Researcher: The site on our target, a bacterial SMI1/KNR4 family protein, mixes aromatic rings with acidic side chains and exposed backbone. How does a minibinder cover the greasy parts while satisfying the polar ones?

Target: MEKEEIRNILSKIMPREPVAGVSPTDQDWKVLQDFFKTELPHEFISFVELMSEYAFPGDILKVQEADVDGSDTILSTYQHERKEGLWPPQLIPFYSVGNGDYFCLSAVEGNQSAVYYIYHEDMNVERYSNNFEEWIKDLPDFLS

Starting binder: MPRFLSGDERAEVLAQFRILIKMAARRMGIRIDPAEVERILDRVDRRDPAIFERAHRNRGGWPPARRLVRAFAAQ

Modelled complex:
């Protein structure tokens, strides 16, 4: 799935920001991928870059290493959950539901990763979709 | 008295609640459509209007999602 196809989906379901935010840099992506020793899906990278242009309803975790605007980051969230006990080491949280549940990618699966959902109450992990492209295509129904 | 959440903050937390309800129903094997999700949200708002502000404020303010779905299925 190409970045413009993702943009078309997002444009149908959410408003554009009046002033575009800041996208992650190549160095931000390198830091994140080096930390998890993996390559993230192309569609995920494109999606996150597009999030600077839209008012996404929800809590997409920031890619930057440090919290620069009071928002939670992927790294800070991962490290916090790992310290608290039972978080699977391969799961990379990217979307916070708010109650302690997350949508995640798998570092073991790399650039072809499925999307997982982790239930915080018992740490059960469910495969939500076969890849990130399917997660994006489900957004219109999922966010409605 | 005005609500504590802005319109944008309220929209965000409602979207999160919709996700919570859908994932809980999925795990319980309960088929639920968008209209049913909205009815659950309307009931929650009527019974405890402050719940959305509490949930927005911190993780501990969230209700167990299974409780919301079970109450719906029982009616």
């Amino acid at each position: 799935m190409e970045k413009e196809e993702i943009r078309n989906i997002l444009s149908k379901i959410m408003p554009r920001e009046p002033v575009a935010g800041v996208s992650p840099t190549d160095q931000d992506w390198k830091v994140l991928q080096d930390f998890f020793k993996t390559e993230l899906p192309h569609e995920f990278i494109s999606f996150v870059e597009l999030m600077s242009e839209y008012a996404f309803p929800g809590d997409i975790l920031k890619v930057q290493e440090a919290d620069v605007d009071g928002s939670d980051t992927i790294l800070s969230t991962y490290q916090h959950e790992r310290k608290e006990g039972l978080w699977p080491p391969q799961l990379i949280p990217f979307y916070s539901v708010g109650n302690g549940d997350y949508f995640c990618l798998s570092a073991v699966e790399g650039n072809q990763s499925a999307v997982y959902y982790i239930y915080h109450e018992d740490m059960n992990v469910e495969r939500y979709s076969n890849n990130f492209e399917e997660w994006i295509k489900d957004l219109p129904d999922f966010l409605s | 008295m005005p609500r504590f959440l802005s319109g944008d903050e309220r929209a965000e937390v409602l979207a999160q609640f919709r996700i919570l309800i859908k994932m809980a129903a999925r795990r319980m094997g309960i088929r639920i459509d968008p209209a049913e999700v909205e009815r659950i949200l309307d009931r929650v708002d009527r019974r405890d209007p402050a719940i959305f502000e509490r949930a927005h404020r911190n993780r501990g303010g969230w209700p167990p999602a299974r409780r919301l779905v079970r109450a719906f299925a029982a009616q």

Modeller: It starts with helices 1 and 4 against the site. Every structure and outcome here is computed, and none is measured.

Researcher: Would Q16->R, R27->M and P64->E in the binder be a gain or a loss for binding?

Modeller: A large predicted loss. Q16 hydrogen-bonded to the target's V97 backbone, R27 paired with target D122, and P64 grazed target E121. The variant has no reliable placement, and blame cannot be divided.

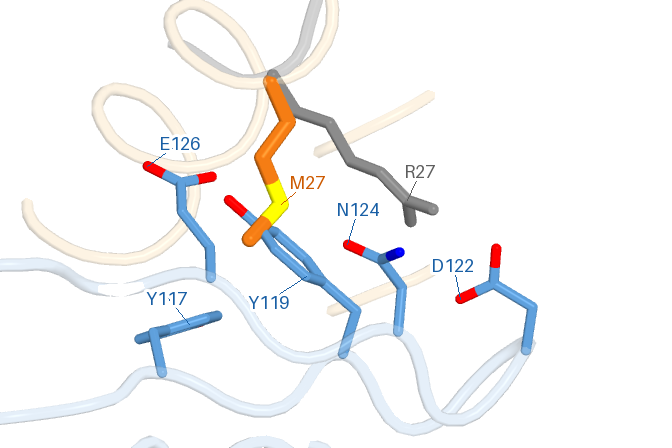
R27->M overlaid on the earlier pose near target Y119, D122 and N124, with the old side chain gray, the new orange and target residues blue. Each close-up shows one of several predicted models, with close polar atoms joined by dashes; the discussion ignores those that don't recur across predictions.

Researcher: Give me a call on P63->F: keep, cut, or indifferent?

Modeller: Keep; predicted binding improves. Neither side chain makes steady contact from this spot on helix 4, so direct contacts don't explain it. The pose shifts, bringing binder R18 onto target F142 and L20 onto target V97. This becomes the best design so far.

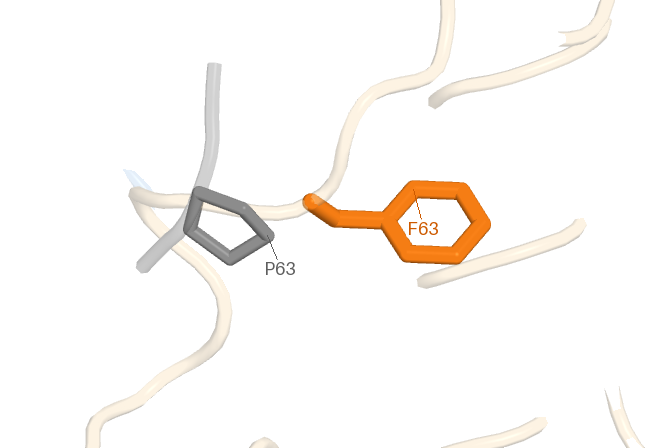
P63->F, with no target residue close enough to draw.

Researcher: What do R10->A, A15->R and A24->L do to affinity?

Modeller: They raise predicted affinity greatly. On helix 1, R15 packs against target P57 and hydrogen-bonds to Y95, both of which alanine only grazed. L24 newly reaches target Y119, while position 10 stays out of contact. Longer reach may help, but the pose also shifts and no mutation is isolated. All three carry forward.

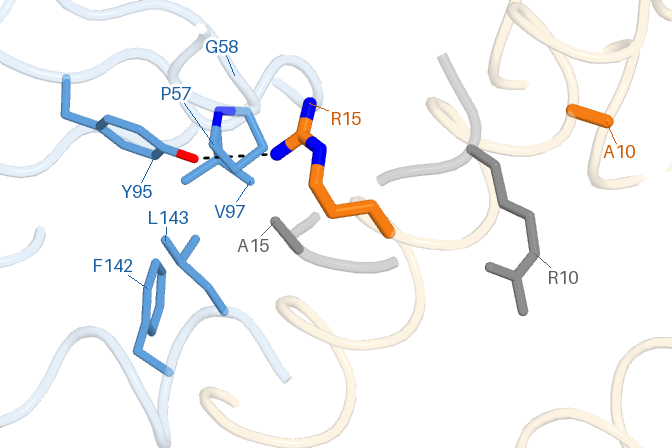
A15->R and R10->A, with target P57, Y95 and F142.

Researcher: Are R26->L and R27->L a gain or a loss?

Modeller: A heavy predicted loss, with no convincing pose. These helix 1 arginines formed salt bridges with target E126 and D122, which leucine cannot do.

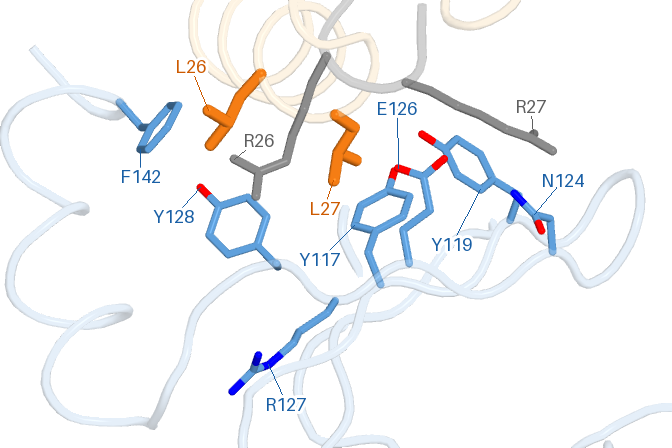
R26->L and R27->L, with target Y119, E126 and Y128.

Researcher: Your call on Q16->T, I19->D and M23->F?

Modeller: Cut; predicted binding is far worse, and the placement is uncertain. Q16 bonded to the target's V97 backbone, I19 sat on V97 and F142, and M23 lay against Y117, Y119 and Y128. Burying aspartate in that greasy patch is a plausible cause, though untested alone.

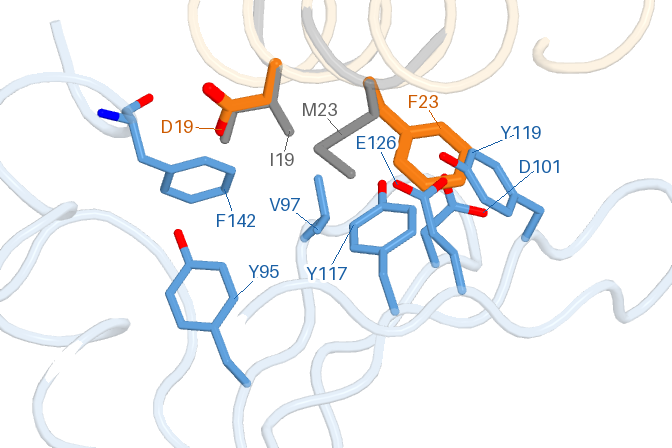
M23->F and I19->D overlaid on the earlier pose, near target V97, Y117, Y119 and F142.

Researcher: How do L20->I, F63->E and R70->Y affect affinity?

Modeller: They lower it in the prediction. I20 adds packing on target V97 and N99. But F63, which had settled against target H120 and E121, becomes a negative charge beside E121, and Y70 loses arginine's salt bridge to that same glutamate. The electrostatics look poorer, and the variant is dropped.

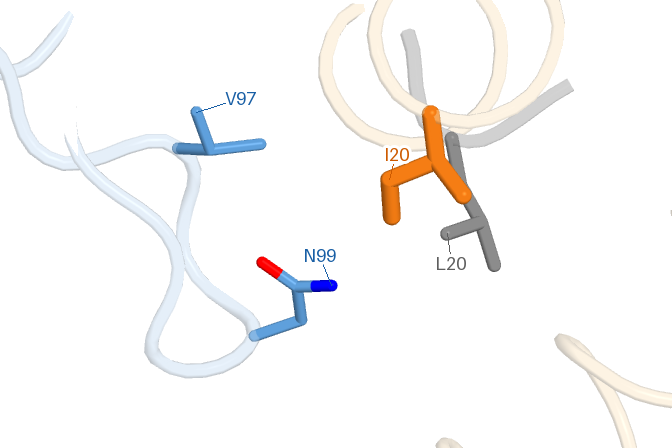
L20->I, with target V97 and N99.

Researcher: Would Q16->A and R66->Y be a gain or a loss?

Modeller: A predicted gain. A16 gives up the backbone hydrogen bond to target V97 and packs against it instead. On helix 4, Y66 replaces a salt bridge to target D101 with a hydrogen bond, and packs on D101 and E121. Binder R59 also regains its salt bridge to target E81. Either mutation could be responsible, and both join the best design so far.

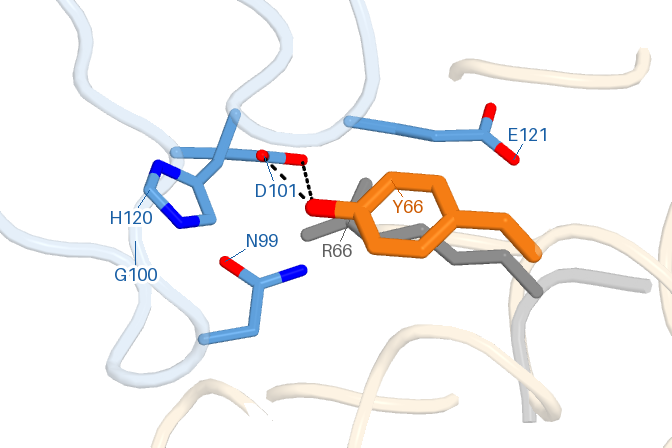
R66->Y, with target N99, D101 and E121.

Researcher: Keep or cut I19->M and W62->H?

Modeller: Cut; modelled binding worsens sharply. M19 retains target V97 and F142 and adds F103. The smaller H62 loses tryptophan's packing on target N99 and only brushes H120, while R59 loses its salt bridge. Helix 4 may be less well seated.

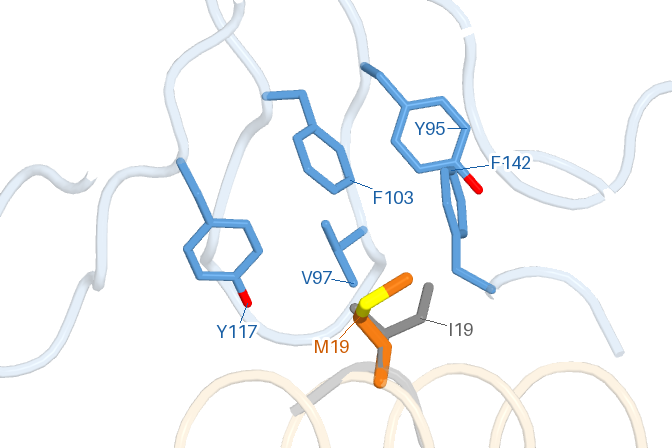
I19->M, with target V97, F103 and F142.

Researcher: What does R26->W do to affinity?

Modeller: It greatly lowers predicted affinity. Tryptophan still packs on target E126 and Y128, but loses the salt bridge to E126 and the hydrogen bonds to the R127 and Y128 backbone. Packing apparently cannot replace those polar bonds.

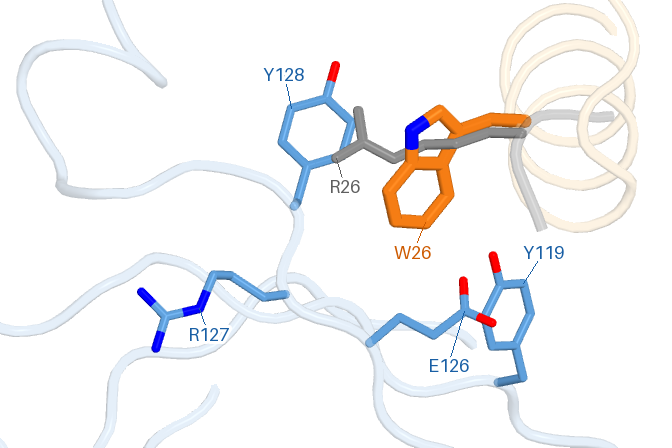
R26->W, with target E126, R127 and Y128.

Researcher: R59->M with Y66->F: gain or loss?

Modeller: A large computed loss, leaving no dependable pose. Methionine cannot reproduce R59's bonds to target E81 and Y102, and phenylalanine lacks the hydroxyl that Y66 offered target D101. Either could matter.

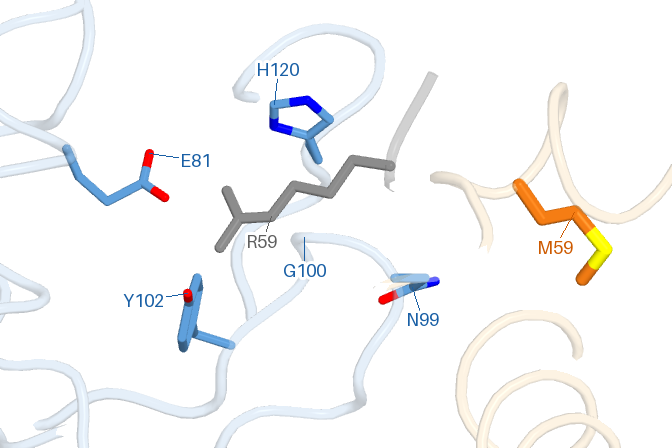
R59->M overlaid on the earlier pose, near target E81, Y102 and H120.

Researcher: What's your call on R27->L alone?

Modeller: Cut; predicted binding falls steeply. Arginine lay along target Y119 and N124 and paired with D122, whereas leucine packs only on E126. This mutation is damaging even with R26 intact, suggesting that the position needs both length and charge.

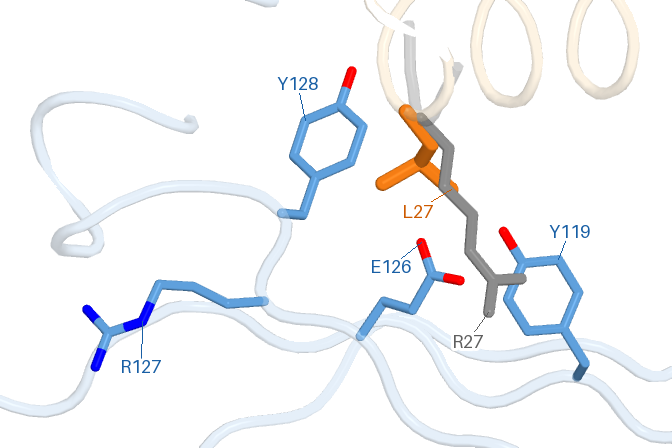
R27->L with the old binder overlaid on the new pose, near target Y119 and E126.

Researcher: What does L20->I alone do to affinity?

Modeller: It lowers predicted affinity substantially. Isoleucine packs on target V97 and N99, where leucine made only glancing contacts. Yet binder L24 leaves target Y119 and R59 loses target E81. Branching near the backbone may disturb how the helices sit. The earlier variant containing it lost less, so that setback cannot simply be assigned to charge.

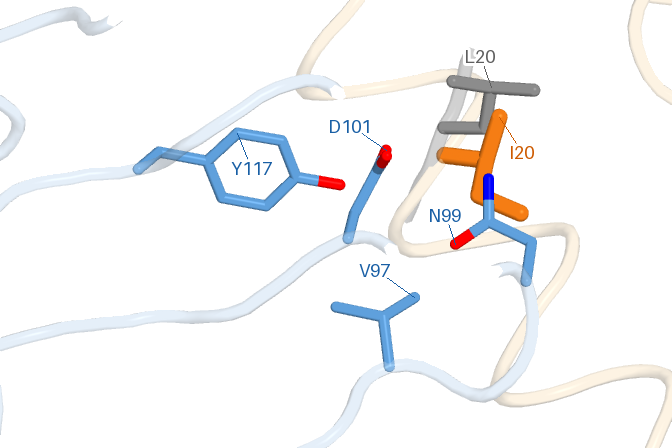
L20->I, with target V97, N99 and D101.

Researcher: Is R59->L a gain or a loss?

Modeller: A large predicted loss. Arginine bonded to target E81 and Y102 and packed on G100, Y102 and H120, while leucine merely grazes G98. A short, uncharged side chain seems unable to span this polar region.

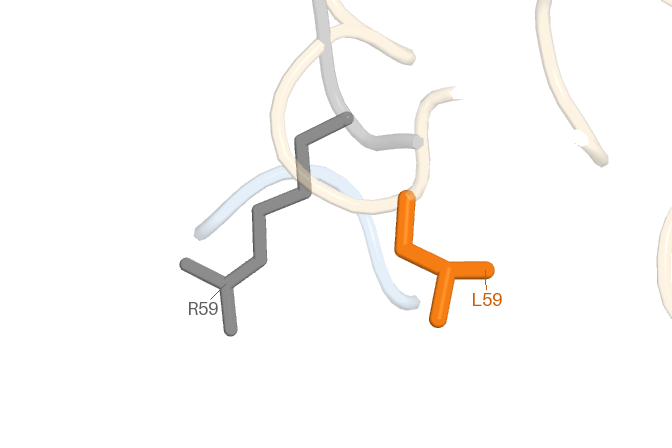
R59->L with the old binder overlaid on the new pose, and no target residue close enough to draw.

Researcher: Keep, cut, or indifferent on Y66->I?

Modeller: Cut; expected binding is much weaker. Isoleucine still touches target E121 but loses both the packing and the hydrogen bond with D101. Arginine and tyrosine each engaged that aspartate, so a long hydrogen-bond donor probably suits this position.

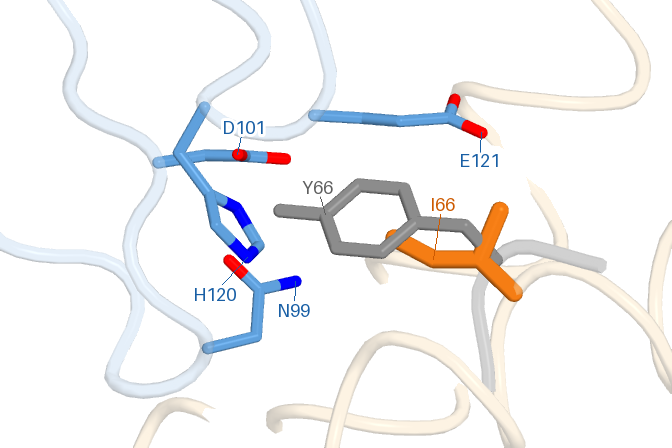
Y66->I, with target D101 and E121.

Researcher: What happens to affinity with R18->K and I19->L?

Modeller: It drops sharply in the prediction. K18 gains a hydrogen bond to the target's S144 backbone, but binder K22 loses its own. L19 keeps target V97 and trades F142 for F103 and Y117. Side-chain shape at 19 may matter, though the mutations aren't separated.

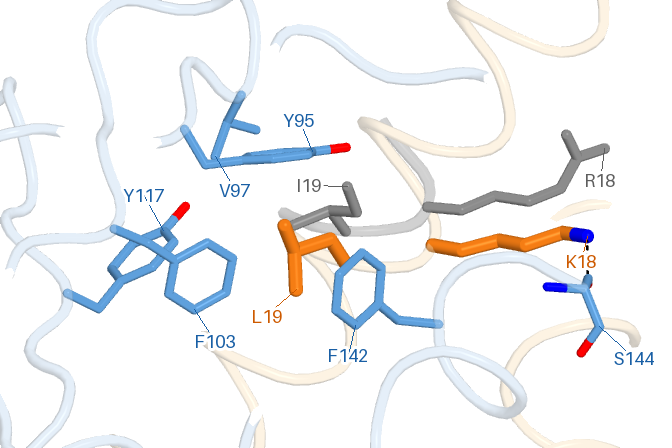
I19->L and R18->K, with target V97, F103, F142 and S144.

Researcher: Gain or loss for I19->T, M23->K and R70->L?

Modeller: A severe predicted loss, with no trustworthy pose. Threonine and lysine bring polarity to positions that covered the target's V97, F142 and tyrosine cluster, and leucine cannot keep R70's salt bridge to target E121. All three are suspects.

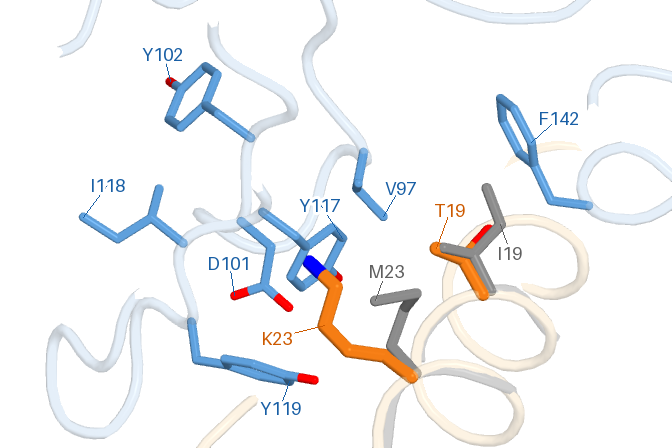
M23->K and I19->T overlaid on the earlier pose, near target V97, Y117, Y119 and F142.

Researcher: And your call on R27->W with R59->Y?

Modeller: Cut; predicted binding is far worse, and no clear pose emerges. Neutral rings cannot form the arginines' salt bridges to target D122 and E81. That fits the leucine results, although bulk could also contribute.

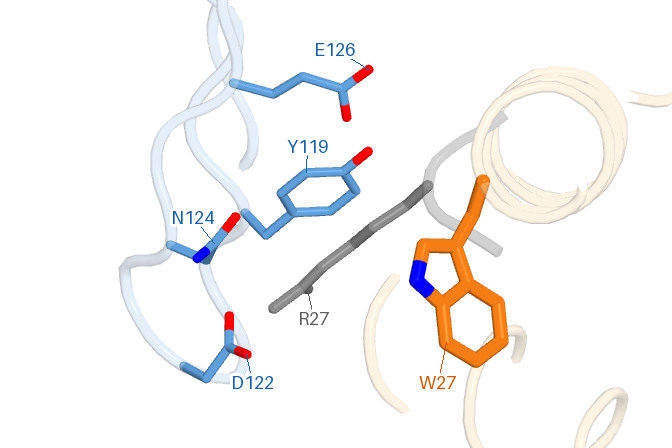
R27->W overlaid on the earlier pose, near target Y119, D122 and N124.

Researcher: Which design comes out best overall?

Modeller: The one carrying R10->A, A15->R, Q16->A, A24->L, P63->F and R66->Y. Its interface is modelled with confidence, and it is predicted to bind far better than the start.

Final binder: MPRFLSGDEAAEVLRAFRILIKMLARRMGIRIDPAEVERILDRVDRRDPAIFERAHRNRGGWFPAYRLVRAFAAQ

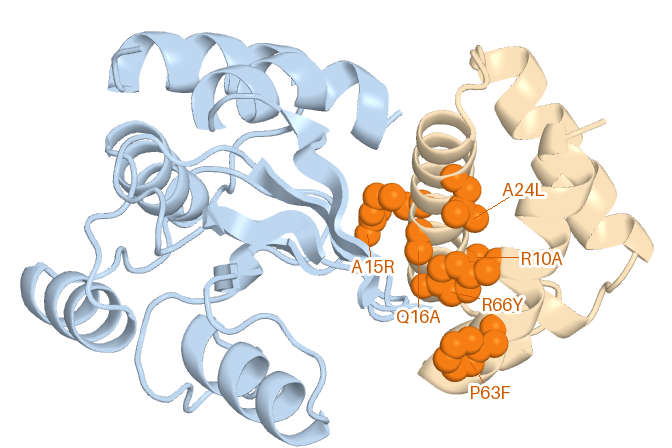
The final complex, with the target pale blue, the binder pale orange and the changed side chains as orange spheres.

Researcher: So what does this target want from a binder?

Modeller: The predictions favor a hydrophobic core with long polar side chains around it. On helix 1, binder I19 covers target V97 and F142, and M23 and L24 meet the target's tyrosines, though these were only changed in combinations. The clearest evidence is for arginine at binder positions 26, 27 and 59, paired with target E126, D122 and E81, and for tyrosine at 66, bonded to target D101.

The favored design also has R15 on target P57, a small A16 against V97, K22 bonding to the target's C-terminal backbone, W62 on N99, and F63 and R70 beside E121.

The predictions argue against trading those three arginines for hydrophobic residues, and against isoleucine at 20 or 66. More tentatively, avoid polar residues at 19 and 23 and negative charge near target E121. Added local packing is no guarantee of a gain, so check what each mutation costs elsewhere in the interface.